Engineer: The target is mouse WD repeat-containing protein 54 (Wdr54): MFRRERSIPLRSSAAALSNNLSVLQLPARDLTHFGVVHGPSAQLLSAAPEGVPLAQRQLHVKEGAGVSPPLITQVHWCVLPFRVLLVLTSHRGIQMYESDGSVMVYWHALDSGDASSVQAMFARGIAASVHFICVGTCSGRVLVFDIPAKGPNIVLSEELAGHQTPITDIATERAQGQDGVADMVTADDSGVLCVWRSGPEFTLLTRIPGFGVPCPSVQLWQGIVAAGYGNGQVRLYDASTGALHVQISAHARTISALDLAPEVGKLLSAAEDTFVHIWKLNRNPESGSIEVEHCHGECISDTQVCGARFCDPLGSSFAVTGYDLAEILRFGTV

The starting nanobody, numbered sequentially along its chain, is: EVQLLESGGGEVQPGGSLRLSCAASGFTFSSYEMSWYRQAPGKQREWVSNIHSGGYTNYAESVKGRFTISRDNAKNTLYLQMSSLRAEDTAVYYCARYSDYWTLEMDVWGQGTLVTVKP

Computed backbone of the complex, before any changes:
């Protein structure tokens, strides 16, 4: 069973944003990096096992970049075959850093030059797919950046058109895949999901229609799309066919985070209803049907959950951020 | 000038023990994560163990339970207590410093000390 462990203090509370916790696991050094957004800044924290804090750093939205408010939407470590980049999305654009946040290597400005528009452009949704970094935008376009093995020569190589409302989240296949190929799911504010395959050009494999409810968080594992919705539902779809296999009324309010422990097929869901649930995903070997089993529930007293992530691939620990909570809460198995 | 100097290597029988030391100078030793690596003849250098500034330790699976890393911040010294030594532990052992907790690279290496476990 899970029990609460030592929390990690934050300099500022977590902002009330979906997916407001990013984790980079560094098993060779037995370290974990955490990223949390508050307004114009992202807090980076490095911790040893048991939550022992070792270091912290802050990143900020680029100064002088347009007229949009300097509000960050997401921070995420993109793990590529040959480098790790830290990506920050905001209402001003996309900032990419070396993995330690020390050096900005790339900036992509979002154009907000239409004087008739009240709402500025924004980026939201970040994932690595092979040697690409994919970033969603408020128009529903997904920007694909080709990332070189070294240096700052990053190129916007493609824009994907599959959504007509703002992108909420992007996730890449969590299972180990074939060389040079990775599948990716994108989600939007209308609940539409698109499954893509990486390549010289990204190919749309599947489009799953929405049903009028936003999809703030998605995961992709072994051809299973897990989607968390604004009405508290978790849905599991076959990525190749788009068929709905499982619909769970998992939460009473908006799901704000999903994560997956890929070595054991455990899905974590977290919501504004103050609960975190852990589910075991399987396919029936005879029928191919996607099946789910509820494993654990945790009540996170007195806070709406903004982010939740497993801290290891076996799903033996997880971390939680909450609105207006000035610490990262941690939970681990005995 | 930042320097790391290993000592304590030598020959030992299988099942024996050795204690390696690494004397550090030129930097605030207590603030850095430190590690031991080893390199057997004809093989790539491999990680053995590390110790964080807060004292938390980690070990490669091949040495877990047999080796103990420790540090004495008052003496600016890193240690590796090796016990139940086997022939496959024969290698040059290196002390290394990570540049900080955010990078994946060591920025300072010692010269190494040879450990030989007689078959």
């Amino acid at each position: 069973m899970f029990r609460r462990e030592r929390s990690i203090p934050l300099r500022s509370s977590a902002a009330a944003l979906s997916n407001n916790l990013s984790v980079l696991q560094l098993p060779a050094r037995d370290l974990t990096h955490f990223g949390v957004v508050h307004g114009p800044s992202a807090q980076l924290l490095s911790a040893a096992p048991e939550g022992v804090p070792l270091a912290q750093r802050q990143l900020h939205v680029k100064e002088g970049a347009g007229v949009s408010p300097p509000l960050i939407t997401q921070v995420h470590w993109c793990v590529l075959p040959f480098r790790v980049l830290l990506v920050l999305t905001s209402h001003r654009g996309i900032q990419m850093y070396e993995s330690d946040g020390s050096v900005m290597v790339y900036w992509h400005a979002l154009d907000s030059g239409d004087a008739s528009s009240v709402q500025a452009m924004f980026a939201r949704g970040i994932a690595a797919s092979v040697h690409f970094i994919c970033v969603g935008t408020c128009s529903g376009r997904v920007l694909v950046f080709d990332i070189p093995a070294k240096g700052p020569n990053i190129v916007l190589s493609e824009e994907l058109a599959g959504h007509q409302t703002p992108i909420t989240d992007i996730a890449t296949e969590r299972a180990q895949g074939q060389d040079g190929v990775a599948d990716m799911v994108t989600a939007d504010d209308s609940g539409v999901l698109c499954v893509w395959r990486s390549g010289p050009e990204f190919t749309l494999l599947t489009r799953i229609p929405g049903f009028g409810v936003p999809c703030p968080s998605v995961q992709l594992w072994q051809g299973i799309v897990a989607a968390g919705y604004g009405n508290g539902q978790v849905r599991l779809y076959d990525a190749s066919t788009g068929a709905l296999h499982v619909q769970i009324s998992a939460h009473a309010r908006t799901i704000s985070a999903l994560d997956l422990a890929p070595e054991v097929g455990k899905l974590l869901s977290a919501a504004e209803d103050t609960f975190v649930h852990i589910w075991k995903l399987n396919r029936n070997p005879e029928s191919g049907s996607i099946e789910v089993e509820h494993c654990h529930g945790e009540c996170i007293s007195d806070t709406q959950v903004c982010g939740a992530r497993f801290c290891d691939p076996l799903g033996s620990s997880f971390a939680v951020t909450g609105y207006d909570l000035a610490e990262i809460l941690r939970f681990g198995t005995v | 000038e930042v320097q790391l100097l290993e000592s304590g290597g030598g020959e030992v029988q299988p099942g024996g023990s050795l204690r390696l030391s690494c004397a550090a100078s030129g930097f605030t030793f207590s603030s850095y994560e430190m590690s031991w690596y080893r390199q057997a003849p004809g093989k790539q250098r491999e990680w053995v163990s590390n110790i964080h500034s807060g004292g938390y330790t980690n070990y490669a699976e091949s040495v877990k339970g047999r080796f103990t890393i420790s540090r004495d911040n008052a003496k600016n010294t890193l240690y590796l207590q090796m016990s139940s030594l086997r022939a496959e532990d024969t290698a040059v052992y290196y002390c290394a410093r990570y540049s900080d907790y955010w990078t994946l690279e060591m920025d300072v290496w010692g010269q190494g000390t040879l450990v030989t476990v007689k078959p």

Analyst: All structures and binding outcomes discussed here are computed, not measured.

Engineer: The first candidate is Y56F. In CDR2, binder Y56 hydrogen-bonds to target D30 and rests against target D30, A48 and P49. How does its predicted affinity compare with that of the starting sequence?

Analyst: It falls short, and the complex has no reliable modelled pose. Phenylalanine keeps the ring but lacks the hydroxyl, so losing the bond to target D30 is the likely cause. The start remains the parent sequence.

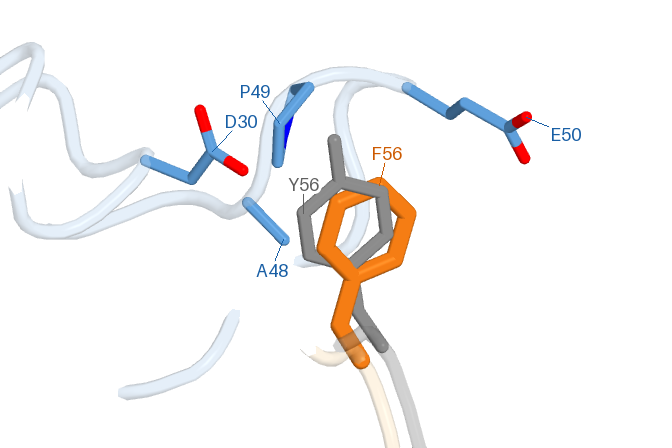
Y56F is shown near target D30, A48, P49 and E50, with the old side chain gray, the new one orange and target residues blue. Dashes in these pictures mark polar contacts in a single prediction; the text counts only contacts that most of the models share.

Engineer: In CDR3, binder T103 hydrogen-bonds through its backbone to target R29. Is T103N predicted to strengthen or weaken binding?

Analyst: It is predicted to weaken it, so threonine stays. No dependable pose emerges. Asparagine has the same backbone groups to offer, so the original contact alone doesn't explain the loss.

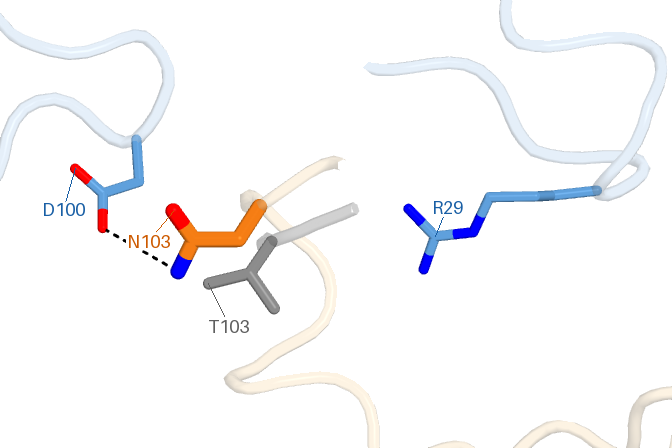
T103N is shown with target R29 and D100.

Engineer: Y56L replaces the tyrosine lying against target D30, A48 and P49 with leucine. True or false: it would be expected to outperform the parent sequence.

Analyst: False, it is expected to underperform and is dropped. Its placement on the target is uncertain. Like phenylalanine, leucine has no side-chain donor for target D30, which suggests that hydrophobic contact is not enough here.

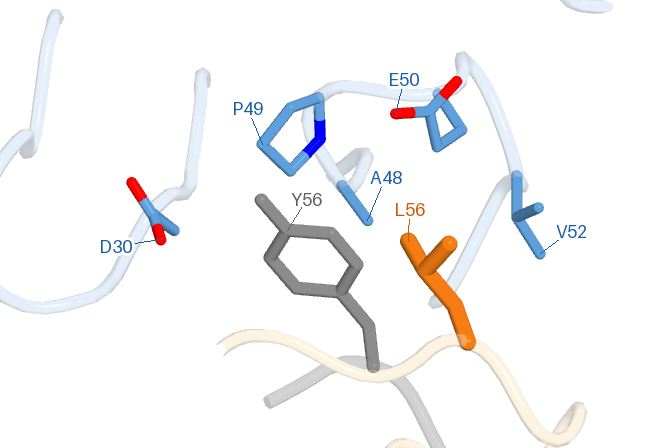
Y56L is shown with target D30, A48, P49, E50 and V52.

Engineer: Y56H puts histidine in place of that same tyrosine, the hydrogen-bond partner of target D30. Is this a stronger or weaker predicted binder than the parent sequence?

Analyst: Stronger, by prediction, and Y56H is carried forward. Binder H56 hydrogen-bonds to both target D30 and E50 and still touches target P49, although binder H52 loses contact with target L31. A compact polar ring probably suits these two acidic side chains, offering bonds that phenylalanine and leucine cannot.

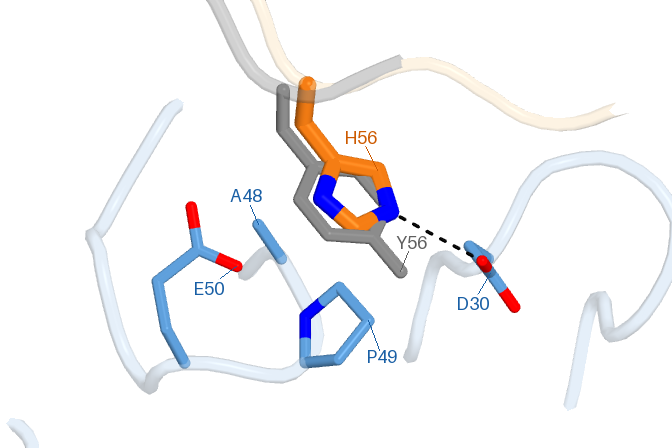
Y56H is shown with target D30, A48, P49 and E50.

Engineer: In CDR3, binder L104 sits against target L26 and V84. What is the expected affinity change for L104M?

Analyst: A slight decrease is expected, so leucine stays. The methionine makes no lasting contact with the target. Elsewhere, binder H52 regains target L31 and binder N58 bonds to the backbone of target P27, while binder H56 loses its bond to target E50 and binder W102 its contact with target D100. Flexible methionine may settle less readily than leucine on this hydrophobic patch.

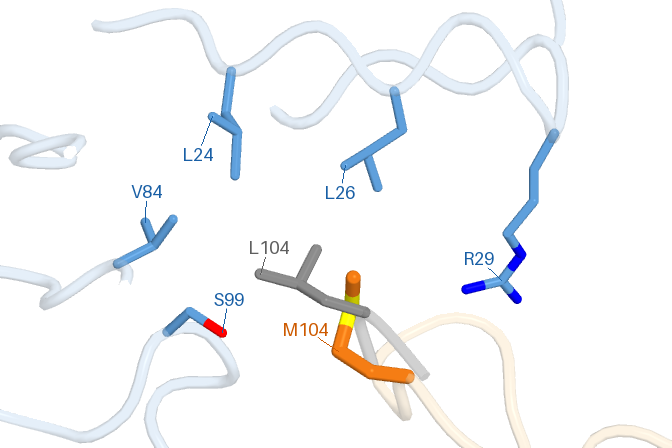
L104M is shown with target L24, L26, R29, V84 and S99.

Engineer: T103Y puts a large ring on the binder residue whose backbone bonds to target R29. Would the predictions count it as an affinity-maturing change?

Analyst: No, it is predicted to erode affinity severely and is discarded. There is no trustworthy pose to inspect. With asparagine also unfavorable, one reading is that larger side chains hinder the way this part of CDR3 approaches target R29.

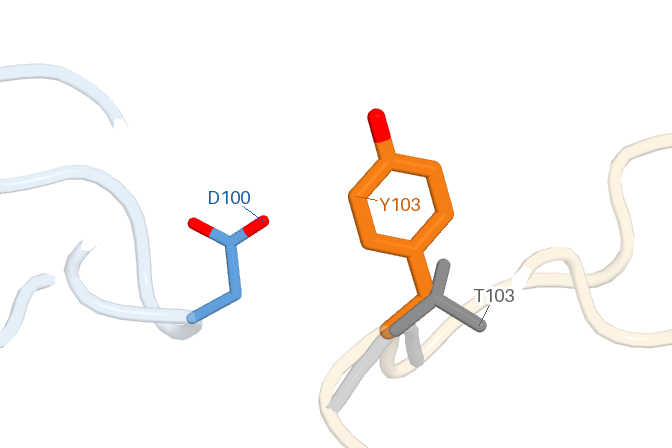
T103Y is shown with target D100.

Engineer: T103A trims that threonine, with its backbone bond to target R29, to alanine. How does this candidate compare with the parent sequence in predicted affinity?

Analyst: It outperforms it by a wide margin, so the parent sequence now carries Y56H+T103A. Alanine keeps the backbone bond, binder Y101 adds one of its own to target R29, and binder N58 gains a bond to the backbone of target P27. A small side chain may let the loop fit more closely around target R29, which would agree with the asparagine and tyrosine results.

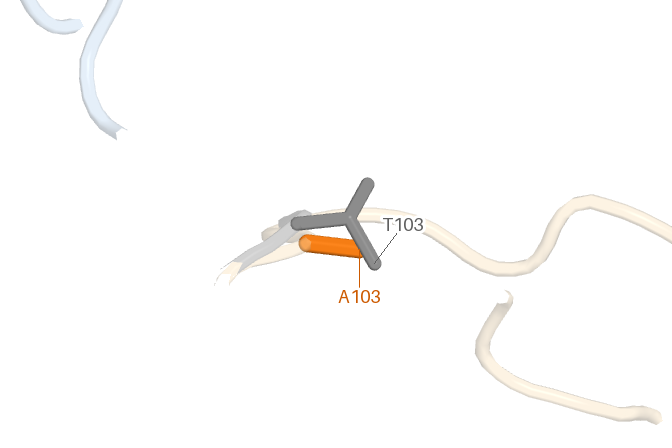
T103A is shown with no target residue close enough to be drawn.

Engineer: Next is H56R+A103Y. Binder H56 bonds to target D30 and E50 and touches target P49, while the backbone of binder A103 bonds to target R29. Is the pair predicted to strengthen or weaken binding?

Analyst: It is predicted to weaken it greatly, and neither change is kept. The binder cannot be placed with confidence. Tyrosine at 103 is already very unfavorable as a single change and could account for the loss, so arginine at 56 cannot be judged separately.

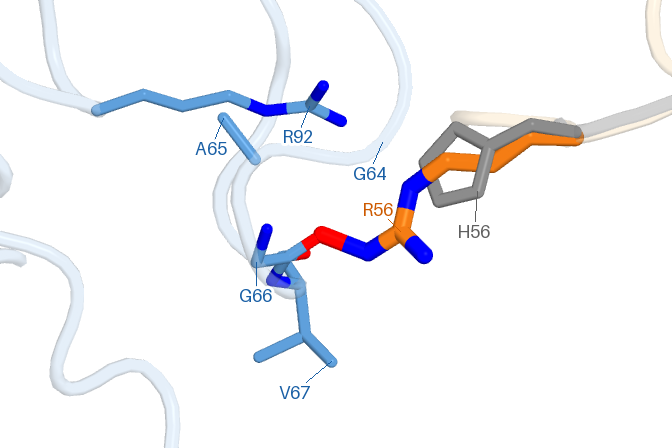
H56R is shown with the old binder laid onto the new pose, near target G64, A65, G66, V67 and R92.

Engineer: Binder H52 bonds to the backbone of target R29, and binder W102 lies against target H33, L44, L45, S46, A55, Q56, R57 and D100. True or false: H52W+W102M would be expected to outperform the parent sequence.

Analyst: False, the two are predicted roughly to tie, and the parent sequence stands. Binder W52 keeps the bond and adds contact with target D30, L31, A48 and L54. Binder M102 gains a backbone bond to target H33 but no longer reaches target A55, Q56 or R57. Binder N58 trades target P27 for R29, and binder H56 loses target P49 and its bond to target E50. Gains and losses may cancel, but neither change is isolated.

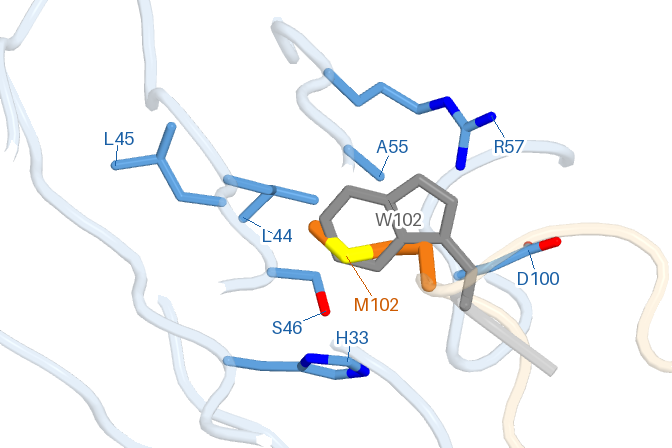
W102M is shown with target H33, L44, L45, S46, A55, R57 and D100.

Engineer: Binder N58 bonds to the backbone of target P27 and A28 and touches target D30, while binder H52 bonds to the backbone of target R29. Is H52Q+N58Q a stronger or weaker predicted binder than the parent sequence?

Analyst: Much weaker, as modelled, so it is set aside. Binder Q52 keeps the bond to target R29, and binder Q58 bonds to the backbone of target P27 and D30, leaving A28. Binder H56 loses target P49 and its bond to target E50, binder Y101 swaps target L31 for A55, and binder E33 adds contact with target R29. The longer side chain at 58 might displace CDR2, but the contacts don't clearly explain so large a drop or assign it to either change.

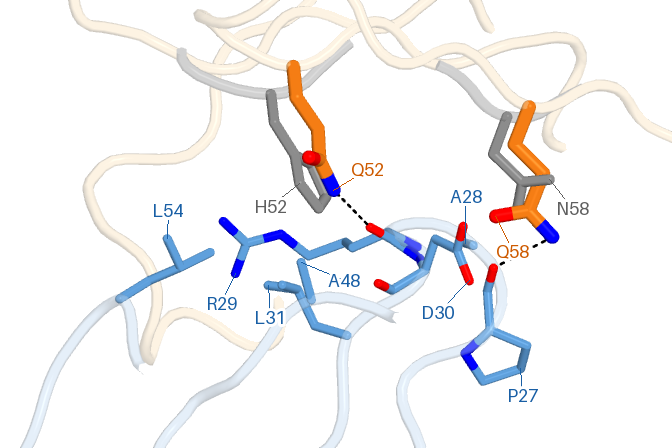
H52Q+N58Q is shown with target P27, A28, R29, D30, L31, A48 and L54.

Engineer: Binder N50 rests against target R29, whose backbone bonds to binder H52. What is the expected affinity change for N50H+H52R?

Analyst: An increase is expected, and both changes join the parent sequence. Binder H50 still touches target R29, while binder R52 bonds to the backbone of target R29 and D30 and forms a salt bridge with target E50. Binder L104 also reaches target L24. In exchange, binder H56 gives up target P49 and its bond to target E50, and binder N58 leaves target D30. Arginine's reach and positive charge plausibly suit this acidic area, though the credit belongs to the pair.

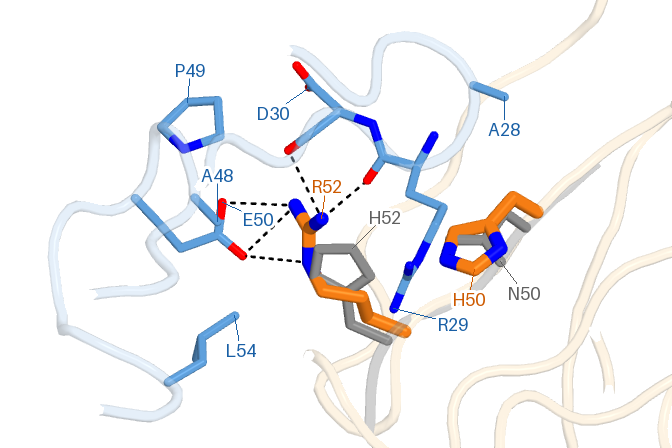
N50H+H52R is shown with target A28, R29, D30, A48, P49, E50 and L54.

Engineer: Binder Y98 lies against target R29, and binder L104 now touches target L24, L26, V84 and S99. Would Y98W+L104Y be expected to mature affinity?

Analyst: No, it is predicted to erode affinity and is not kept. Binder W98 still meets target R29, and binder Y104 retains the hydrophobic patch but not target S99. Binder N58 gains contact with target A28 and D30, yet binder R52 loses its salt bridge, and binder D100 comes close to the target's own D100. The bulkier rings may shift the binder into poorer charge pairing, although their separate effects are unknown.

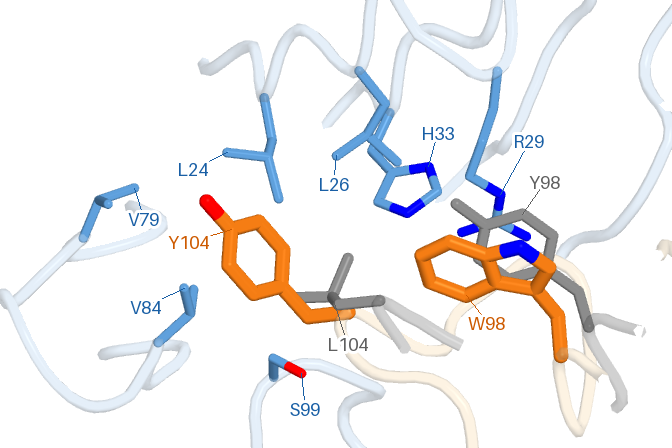
Y98W+L104Y is shown with target L24, L26, R29, H33, V79, V84 and S99.

Engineer: L104I moves the branch point of the side chain that touches target L24, L26, V84 and S99. How does its predicted affinity compare with that of the parent sequence?

Analyst: It matches it closely, and leucine stays. Isoleucine touches only target V84 and S99. Binder R52 loses its bond to target D30 and its salt bridge, while binder W102 gains a backbone bond to target H33. A similar branched hydrophobic residue seems tolerated, though the contacts don't show why those losses cost so little.

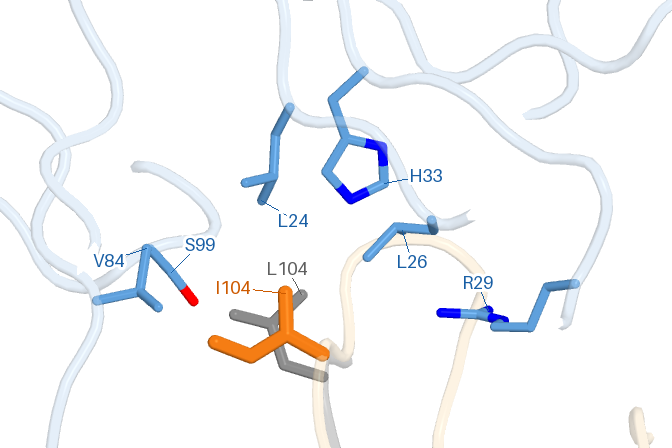
L104I is shown with target L24, L26, R29, H33, V84 and S99.

Engineer: Binder W102 spans target H33, L44 to S46, A55 to R57, and D100. Is W102Y predicted to strengthen or weaken binding?

Analyst: It is predicted to weaken it sharply, so tryptophan stays. No reliable pose is found. Tyrosine may fit this broad site poorly with its rigid single ring and polar tip. Smaller size is probably not the whole reason, since flexible methionine is tolerated alongside H52W.

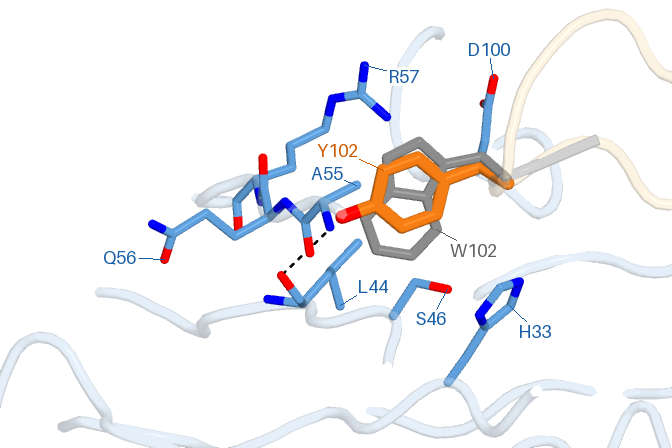
W102Y is shown with target H33, L44, S46, A55, Q56, R57 and D100.

Engineer: Which candidate ranks best overall?

Analyst: The one carrying N50H+H52R+Y56H+T103A, which has a confidently modelled interface and is predicted to bind far better than the start. Its sequence is: EVQLLESGGGEVQPGGSLRLSCAASGFTFSSYEMSWYRQAPGKQREWVSHIRSGGHTNYAESVKGRFTISRDNAKNTLYLQMSSLRAEDTAVYYCARYSDYWALEMDVWGQGTLVTVKP

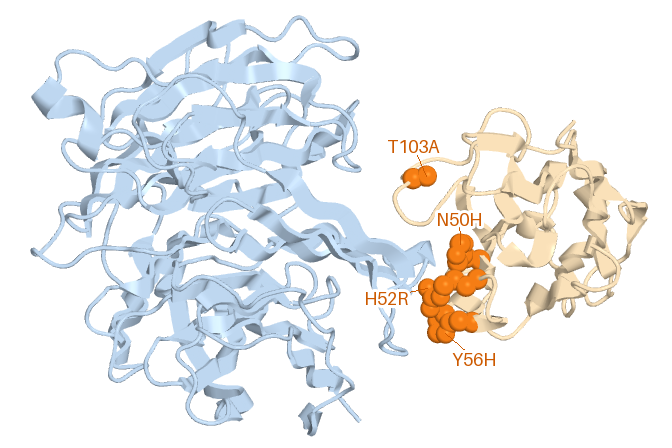
The whole final complex is shown with the target pale blue, the binder pale orange and the side chains that differ from the start as orange spheres.

Engineer: What does this target want from a binder?

Analyst: The predictions favor surrounding target R29. Binder E33 supplies a salt bridge, binder H50 and Y98 lie against it, and the backbone of binder D100, Y101 and A103 hydrogen-bonds to it. Position 103 does best with a small side chain, alanine.

In CDR2 they favor hydrogen-bond donors: histidine at 56 for target D30, asparagine at 58 for the backbone of target P27 and A28, and arginine at 52, paired with histidine at 50, to reach the target backbone and E50. In CDR3 they favor tryptophan at 102 across the target's strands, and leucine or isoleucine at 104 near target V84.

They disfavor phenylalanine or leucine at 56, asparagine or tyrosine at 103, tyrosine at 102 and, mildly, methionine at 104. H52Q+N58Q and Y98W+L104Y are disfavored as pairs.